Fitting an antibody to a single-stranded DNA binding protein

The site on this target, a single-stranded DNA binding protein from Acrochaetiaceae, mixes aromatic rings with charged and polar groups along its strands and loops. A binder has to cover the rings while giving partners to any polar groups it shields from water. Here the binder is an antibody Fv. All structures and binding outcomes are computed, and none is measured.

Target: MNFCFLTAQIATWPEKYISKKGKLFTHFFIRVPNPKKGNPFFYIHASARQETALQLINWYARGDYILLEGHLRLNMSANRNYHLELNILRESPLVLEL

Starting design: VH: QVQLQESGPGLVKPSETLSLTCAVSGYAISVATRWGWIRQPPGKGLEWIGSISHFGSAKYNPSLKSRVTISVDTSKNQFSLKLSSVTAADTAVYYCAGLHVIFAAIDNWGQGTLVTVSS VL: QSVLTQPPSVSAAPGQKVTISCSGSSSDFEDLLVSWYQQLPGTAPKLLIYDNNKRASGIPDRFSGSKSGTSATLGITGLQTGDEADYYCGTEDDNHIYVFGGGTKLEIK

This is the structural model for those sequences.
Amino acid sequence: MNFCFLTAQIATWPEKYISKKGKLFTHFFIRVPNPKKGNPFFYIHASARQETALQLINWYARGDYILLEGHLRLNMSANRNYHLELNILRESPLVLEL
Amino acid sequence: QVQLQESGPGLVKPSETLSLTCAVSGYAISVATRWGWIRQPPGKGLEWIGSISHFGSAKYNPSLKSRVTISVDTSKNQFSLKLSSVTAADTAVYYCAGLHVIFAAIDNWGQGTLVTVSS
Amino acid sequence: QSVLTQPPSVSAAPGQKVTISCSGSSSDFEDLLVSWYQQLPGTAPKLLIYDNNKRASGIPDRFSGSKSGTSATLGITGLQTGDEADYYCGTEDDNHIYVFGGGTKLEIK
Repeated sequence: MNFCFLTAQIATWPEKYISKKGKLFTHFFIRVPNPKKGNPFFYIHASARQETALQLINWYARGDYILLEGHLRLNMSANRNYHLELNILRESPLVLEL
Repeated sequence: QVQLQESGPGLVKPSETLSLTCAVSGYAISVATRWGWIRQPPGKGLEWIGSISHFGSAKYNPSLKSRVTISVDTSKNQFSLKLSSVTAADTAVYYCAGLHVIFAAIDNWGQGTLVTVSS
Repeated sequence: QSVLTQPPSVSAAPGQKVTISCSGSSSDFEDLLVSWYQQLPGTAPKLLIYDNNKRASGIPDRFSGSKSGTSATLGITGLQTGDEADYYCGTEDDNHIYVFGGGTKLEIK
């Protein structure tokens, strides 16, 4: 079972992609704070499909804070490094005002 | 280490298509990098031509967009440039390059190849 | 479409300091990330500075970057004759369109 909630900052603009079958998707990067000295952030690859992708593309920009709900997946690159990907199911804006 | 190597004809006739390939080694083509082309006419500055994502989404310099096609082949770890209807103004050193997606920085450059457009 | 403006040349003596400016033509520049590239004579460019002020791997700390408003600055201290090169700023907009400045020739006299 794989399900997570994550608060993050958008690190790259969500870009629109159309699959060969005409399906909308997006890939971008998010970042979370690392309180340790010298490494202020770590980055997570994020992806979304269809309506969720459309919302991310149209309503969010680099620097925005966001609440994400989805699945974590490990991808192995050709050089044996693992990369974490968040497959986003739902997004919500995160407003940090009182 | 990541290495980029341009290949293709160094001489192209006017009105024909300039075609270059970039082979990437030491790094698998992935979502972390956009791959692209930059040119430099002799004695002049750098001009970005375009880039392509791992998923095949290309973006082009608006001044060249009607004549440019960039393609990626992830199975061969290669990407390519086609520039149609060339003139003498397209004579330049052509660089292939890798752009880091997170920092929007061109962190890997090929050695460059001179392409001359001449009758 | 953004335009990045750089002075065409700057000069200084060995051991001195120089700054090279890069000005964006639109207010969107404030939100963009600026990189700096060095092109030594007869060679491909290489990345010096990314993310406005971070040094690329292997770049000595006498190279620095800063950005404020619609202007970015490359600083070079302790100038050496090997620093004689062309220097370019560059940035990518939110639609992945990249632009370089016109370049600045650094002369060491």

Numbering is sequential along each chain and follows no antibody scheme. Binder residues are marked heavy or light, and all others belong to the target. Each candidate is compared with the working design, the best so far.

The first candidate is heavy R34I + S57L + F103V. Heavy Arg34 in CDR-H1 forms a salt bridge with Glu15, heavy Ser57 in CDR-H2 hydrogen-bonds to Glu15 and rests on Tyr17, and heavy Phe103 in CDR-H3 grazes Tyr43. Bearing these mutations, the binder is predicted to bind far less strongly. No reliable bound structure emerges. Replacing polar partners of Glu15 with hydrocarbon is a likely cause, though the mutations are not separated. The starting design stays.

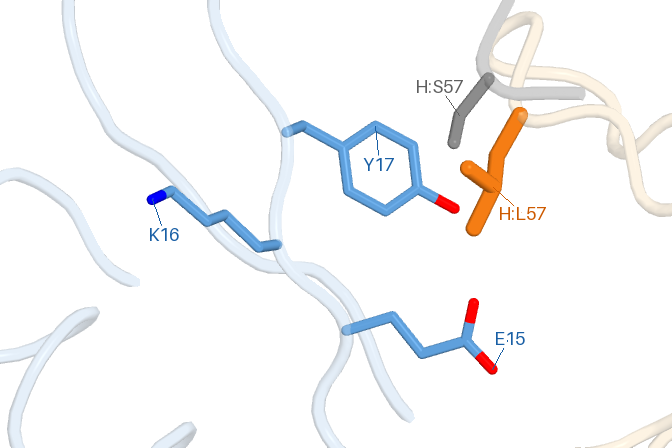
Heavy S57L, with the old side chain gray, the new one orange, and target Glu15, Lys16 and Tyr17 blue. Only one of the repeated predictions is pictured each time, with dashes for its possible hydrogen bonds; the text goes by what most predictions agree on, which may be fewer bonds.

Next is heavy A32E + heavy H54Y + light E92Y. Heavy Ala32 in CDR-H1 brushes Phe29, while heavy His54 and light Glu92 have no lasting target contact. Under these mutations, predicted binding is better, and this becomes the working design. Heavy Glu32 lies against Phe29, presumably through its methylene groups, light Tyr92 just reaches Trp13, and heavy Tyr54 finds no steady partner. Light His96 now meets Trp13 and hydrogen-bonds to its backbone, although heavy Phe55 leaves Phe25 and light Asp31 loses its backbone bond to Arg62. Better coverage of the rings may explain the gain, but no single mutation can be credited.

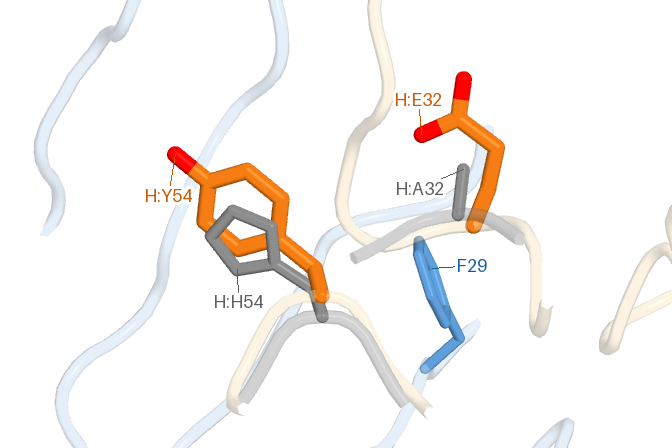
Heavy A32E + H54Y, shown with target Phe29.

Heavy S57N + light H96F changes the serine bonded to Glu15 and the CDR-L3 histidine that sits against Trp13 and Glu15. Compared with the working design, this variant has worse computed binding and is dropped. Heavy Asn57 keeps the serine's contacts. Light Phe96 keeps the packing but has no ring nitrogen to bond with the Trp13 backbone, which makes it the likelier cause.

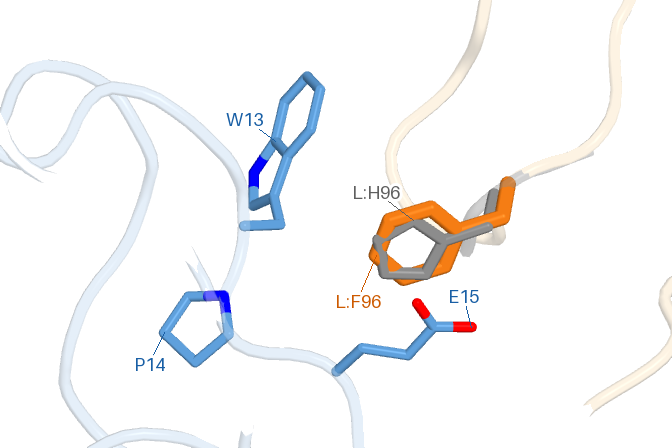
Light H96F beside target Trp13, Pro14 and Glu15.

Heavy F55N + light D94V replaces a CDR-H2 ring lying against Tyr17, His27 and His45, and a CDR-L3 aspartate resting on Trp13. This form is predicted to grip the target about as tightly, and is not kept. Heavy Asn55 only skims Tyr17, light Val94 stays on Trp13, and heavy Val31 and Lys59 pick up His83 and Glu15, respectively. Either the ring contributes less than its contacts suggest, or the valine offsets its loss.

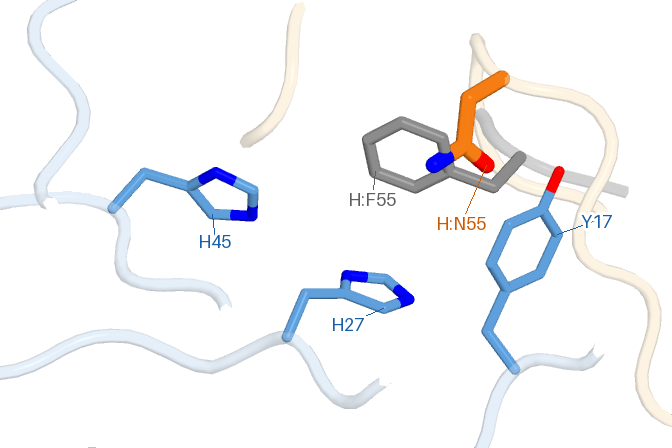
Heavy F55N with target Tyr17, His27 and His45.

Light H96F now comes alone, replacing the histidine bonded to the Trp13 backbone. With this mutation, the binder is expected to bind less strongly, so the histidine stays. Light Phe96 still contacts Trp13 and Glu15, but the hydrogen bond is gone. This suggests that a polar ring suits a position beside backbone and carboxylate groups better than a hydrocarbon ring does.

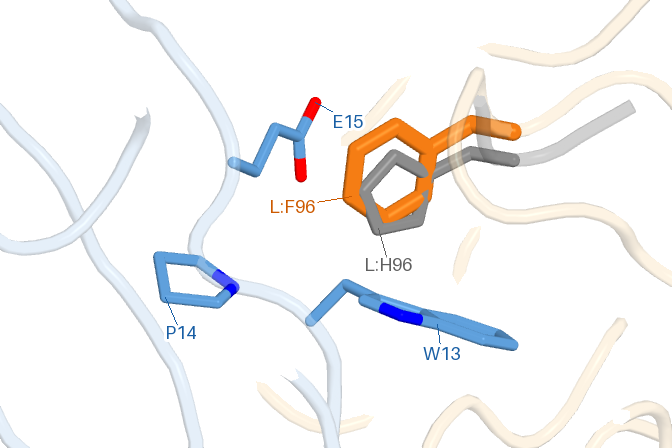
Light H96F alone, with target Trp13, Pro14 and Glu15.

Light D94S + I97R alters CDR-L3, where the aspartate touches Trp13 and the isoleucine has no regular partner. Under this pair, modelled binding is better, and both mutations enter the working design. Light Ser94 remains against Trp13, light Arg97 makes no steady contact, and the backbone bond from light Asp31 to Arg62 returns. Removing an acid and adding a base may suit the neighborhood of the negative Glu15, though the share of each is unknown.

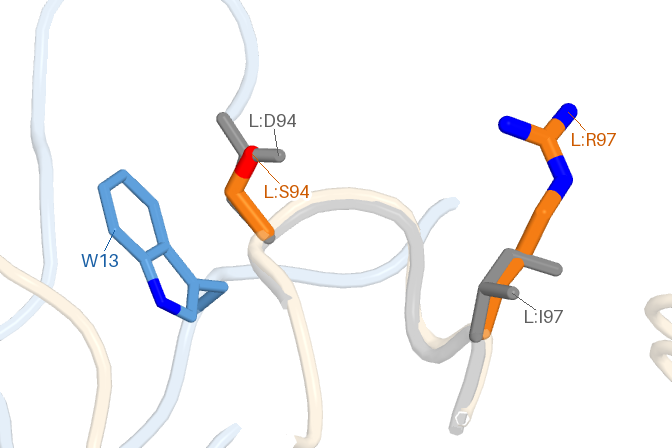
Light D94S + I97R, shown with target Trp13.

Light D31K reverses the charge of the CDR-L1 residue whose backbone bonds to Arg62. Set against the working design, the variant is predicted to bind better, and the lysine is carried forward. Light Lys31 makes the same backbone bond, and heavy Val31 loses contact with Phe29. These contacts do not explain the gain, though a longer-range charge effect is possible.

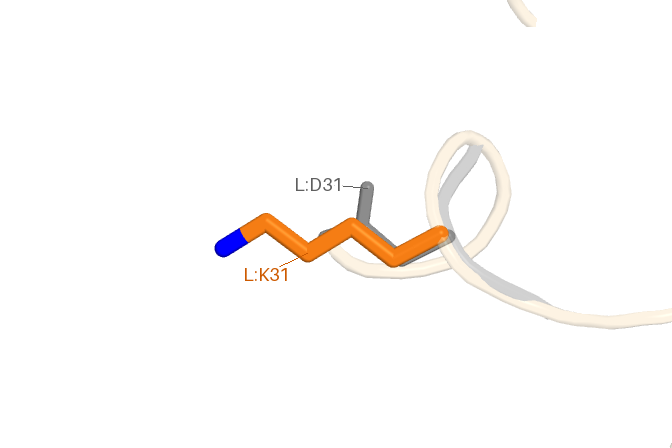
Light D31K, with no target residue close enough to be drawn.

Heavy S53Y + S57N enlarges two CDR-H2 serines. Heavy Ser53 lightly touches Glu15, and heavy Ser57 now bonds to both Glu15 and the Lys16 backbone. This form is computed to grip less tightly and is set aside. Heavy Tyr53 meets His27, and both new residues hydrogen-bond to Glu15, but the Lys16 bond disappears, as do contacts of heavy Ala28 and Ser30 with the Ala78 to Asn79 loop. The larger side chains may shift the binder away from that loop.

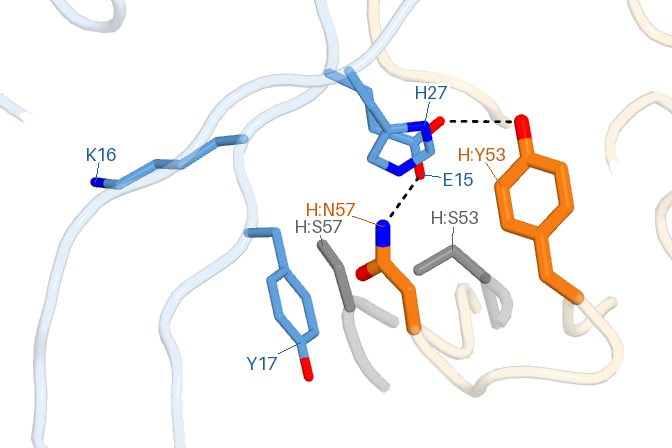
Heavy S53Y + S57N with target Glu15, Lys16, Tyr17 and His27.

Heavy A28S + E32G + F55H follows. Heavy Ala28 in CDR-H1 rests on Ala78 and bonds through its backbone to Asn79, heavy Glu32 covers Phe29, and heavy Phe55 lies against Tyr17 and His27. Carrying these mutations, the binder is predicted to bind less strongly, and none is kept. Heavy Ser28 and Gly32 only graze their partners, heavy His55 retains just His27, and heavy Tyr27 and Ser30 let go of Asn79. Thinner packing in several places probably accounts for the decline.

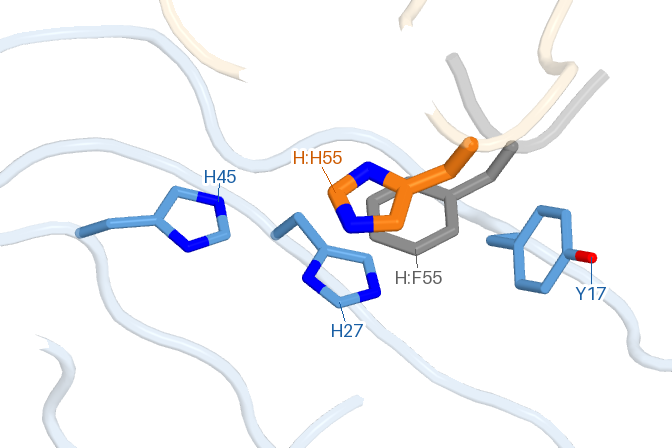
Heavy F55H with target Tyr17, His27 and His45.

Heavy F55L + light H96F changes the ring on Tyr17 and His27 together with the histidine on Trp13 and Glu15. Under this pair, predicted binding is worse, and the working design stands. Heavy Leu55 keeps the ring's partners, but light Phe96 again lacks the Trp13 backbone bond, and contacts with Ala78 and Asn79 are lost. Since light H96F is unfavorable alone, the leucine need not be responsible.

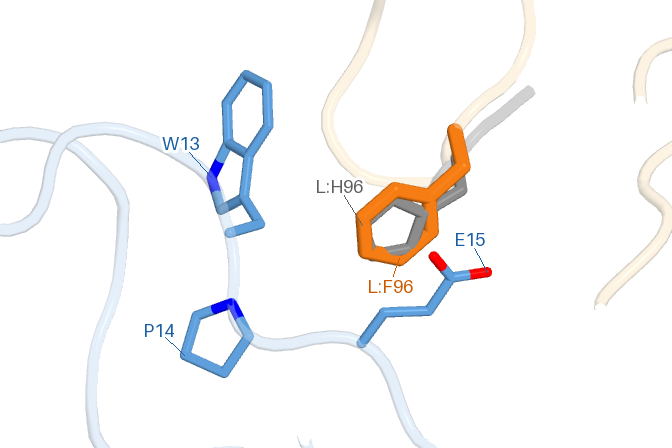
Light H96F near target Trp13, Pro14 and Glu15.

Heavy A28S + light K31D adds a hydroxyl to the alanine beside Ala78 and Asn79, and restores aspartate at the position bonded to Arg62. Relative to the working design, computed binding is worse, so the pair is discarded. Heavy Ser28 hydrogen-bonds to Asn79 and Asn81, but heavy Tyr27 and Ser30 lose Asn79, and heavy Ser57 loses Lys16. Light Asp31 keeps the backbone bond. The new bonds apparently do not repay these losses, and the charge reversal may also contribute.

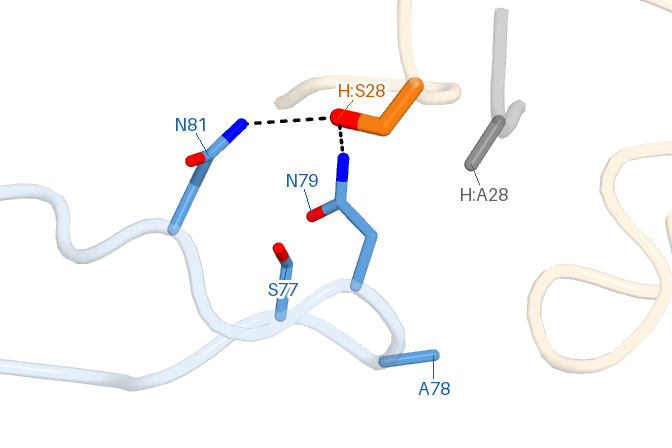
Heavy A28S with target Ser77, Ala78, Asn79 and Asn81.

Heavy T33H + light K31D pairs the same reversal with a change at a CDR-H1 threonine that has no stable target contact. This form is expected to grip about as tightly, and the working design is unchanged. Heavy His33 gains no partner and light Asp31 holds Arg62, while heavy Ser30 and light His96 lose their hydrogen bonds. The contacts leave the tie unexplained. The new histidine may compensate indirectly, or the value of the lysine and those bonds may depend on context.

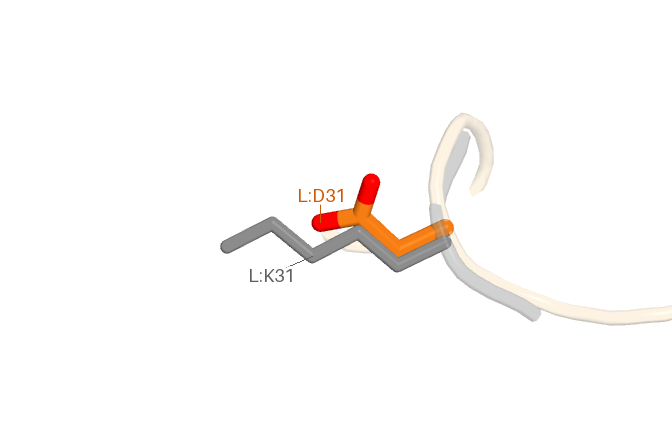
Light K31D, with no target residue near enough to show.

Heavy A28S alone isolates the change at the alanine that meets Ala78 and Asn79. Bearing this mutation, the binder is predicted to bind less strongly, so alanine remains. Heavy Ser28 touches Asn79 without the backbone bond or the Ala78 contact. Again heavy Tyr27 and Ser30 lose Asn79, and heavy Ser57 loses Lys16. A plain methyl group seems to seat CDR-H1 against this loop better than a hydroxyl-bearing side chain.

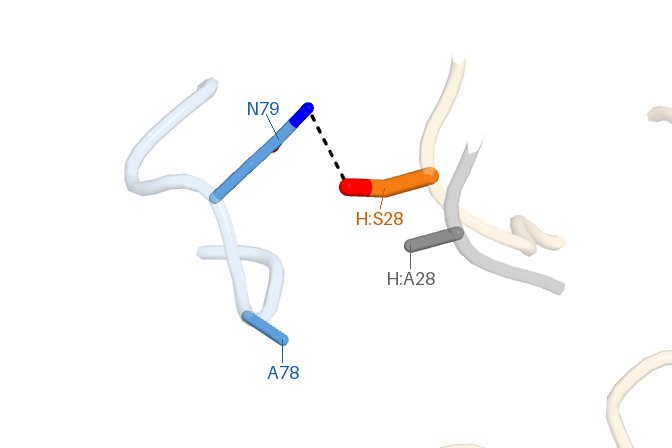
Heavy A28S with target Ala78 and Asn79.

Heavy V31W puts a large ring in place of the CDR-H1 valine resting on His45. Under this mutation, modelled binding is worse, and valine is retained. Heavy Trp31 reaches Phe29, His45 and His83 and hydrogen-bonds to His45, while heavy Ser57 loses the Lys16 backbone. The richer contacts do not explain the decline, but accommodating the indole may displace CDR-H2 or bury polar groups at a cost.

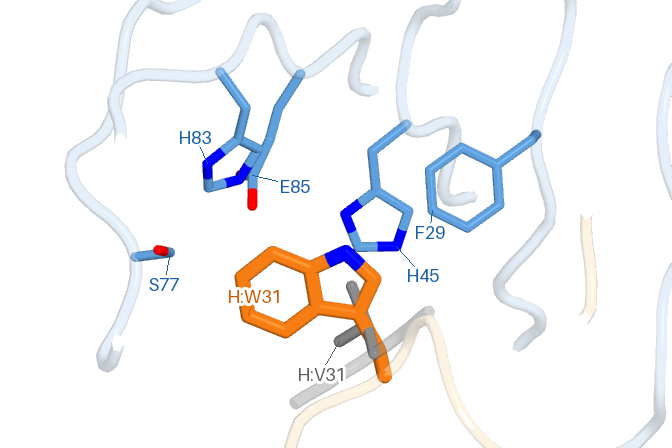
Heavy V31W among target Phe29, His45, Ser77, His83 and Glu85.

Heavy R34H + light S94A changes the arginine paired with Glu15 and the serine on Trp13. Against the working design, this variant's predicted binding is far worse, and it is dropped. Light Ala94 still contacts Trp13, but heavy His34 scarcely reaches Glu15, and heavy Ser57 loses its bonds to Glu15 and Lys16. Histidine is shorter than arginine and mostly neutral, so the missing salt bridge is the probable cause.

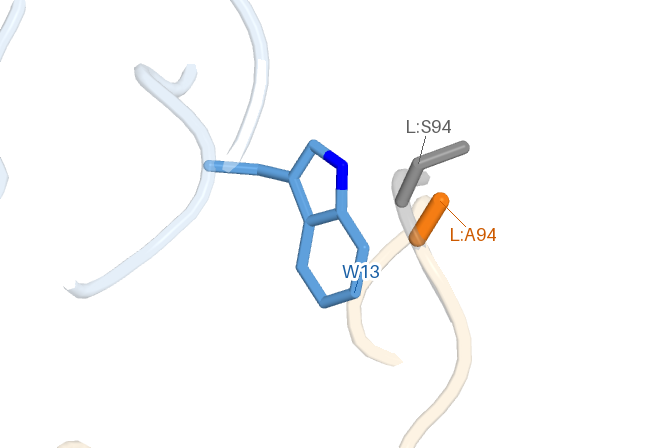
Light S94A beside target Trp13.

The best design overall carries heavy A32E + H54Y and light D31K + E92Y + D94S + I97R. It is predicted to bind far better than the start, with a confidently modelled interface.

Final design: VH: QVQLQESGPGLVKPSETLSLTCAVSGYAISVETRWGWIRQPPGKGLEWIGSISYFGSAKYNPSLKSRVTISVDTSKNQFSLKLSSVTAADTAVYYCAGLHVIFAAIDNWGQGTLVTVSS VL: QSVLTQPPSVSAAPGQKVTISCSGSSSDFEKLLVSWYQQLPGTAPKLLIYDNNKRASGIPDRFSGSKSGTSATLGITGLQTGDEADYYCGTYDSNHRYVFGGGTKLEIK

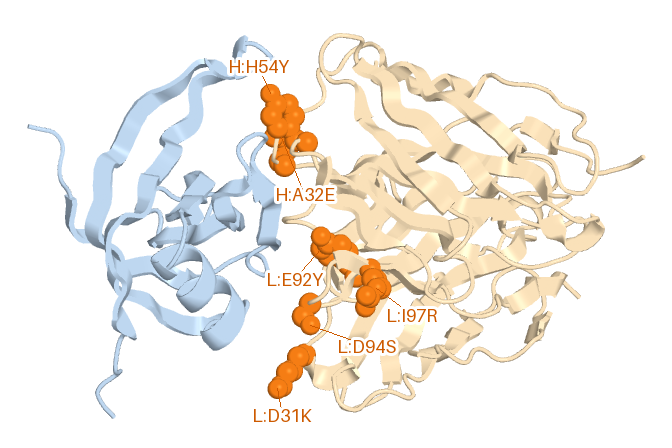
The whole final complex, with the target pale blue, the binder pale orange, and side chains that differ from the start as orange spheres.

The predictions favor, above all, polar partners for Glu15: a long, positive arginine at heavy 34, supported by a small serine at heavy 57 that also reaches the Lys16 backbone. Both of the largest predicted losses involve replacing that arginine, although always alongside other mutations. At Trp13 they favor a hydrogen-bonding histidine at light 96 over phenylalanine. At Ala78 and Asn79 they favor alanine at heavy 28, with heavy Tyr27 and Ser30 alongside, and at His45 a compact valine at heavy 31.

Heavy Glu32, Val101 and Ile102 cover Phe29, and heavy Phe55 covers Tyr17 and His27, though a ring there is not shown to be essential. A less acidic light chain is generally favored, for reasons the contacts do not settle. The changes to avoid, on these predictions, are those that strip Glu15 of its partners, or that gain bulk or local hydrogen bonds while unseating neighboring contacts.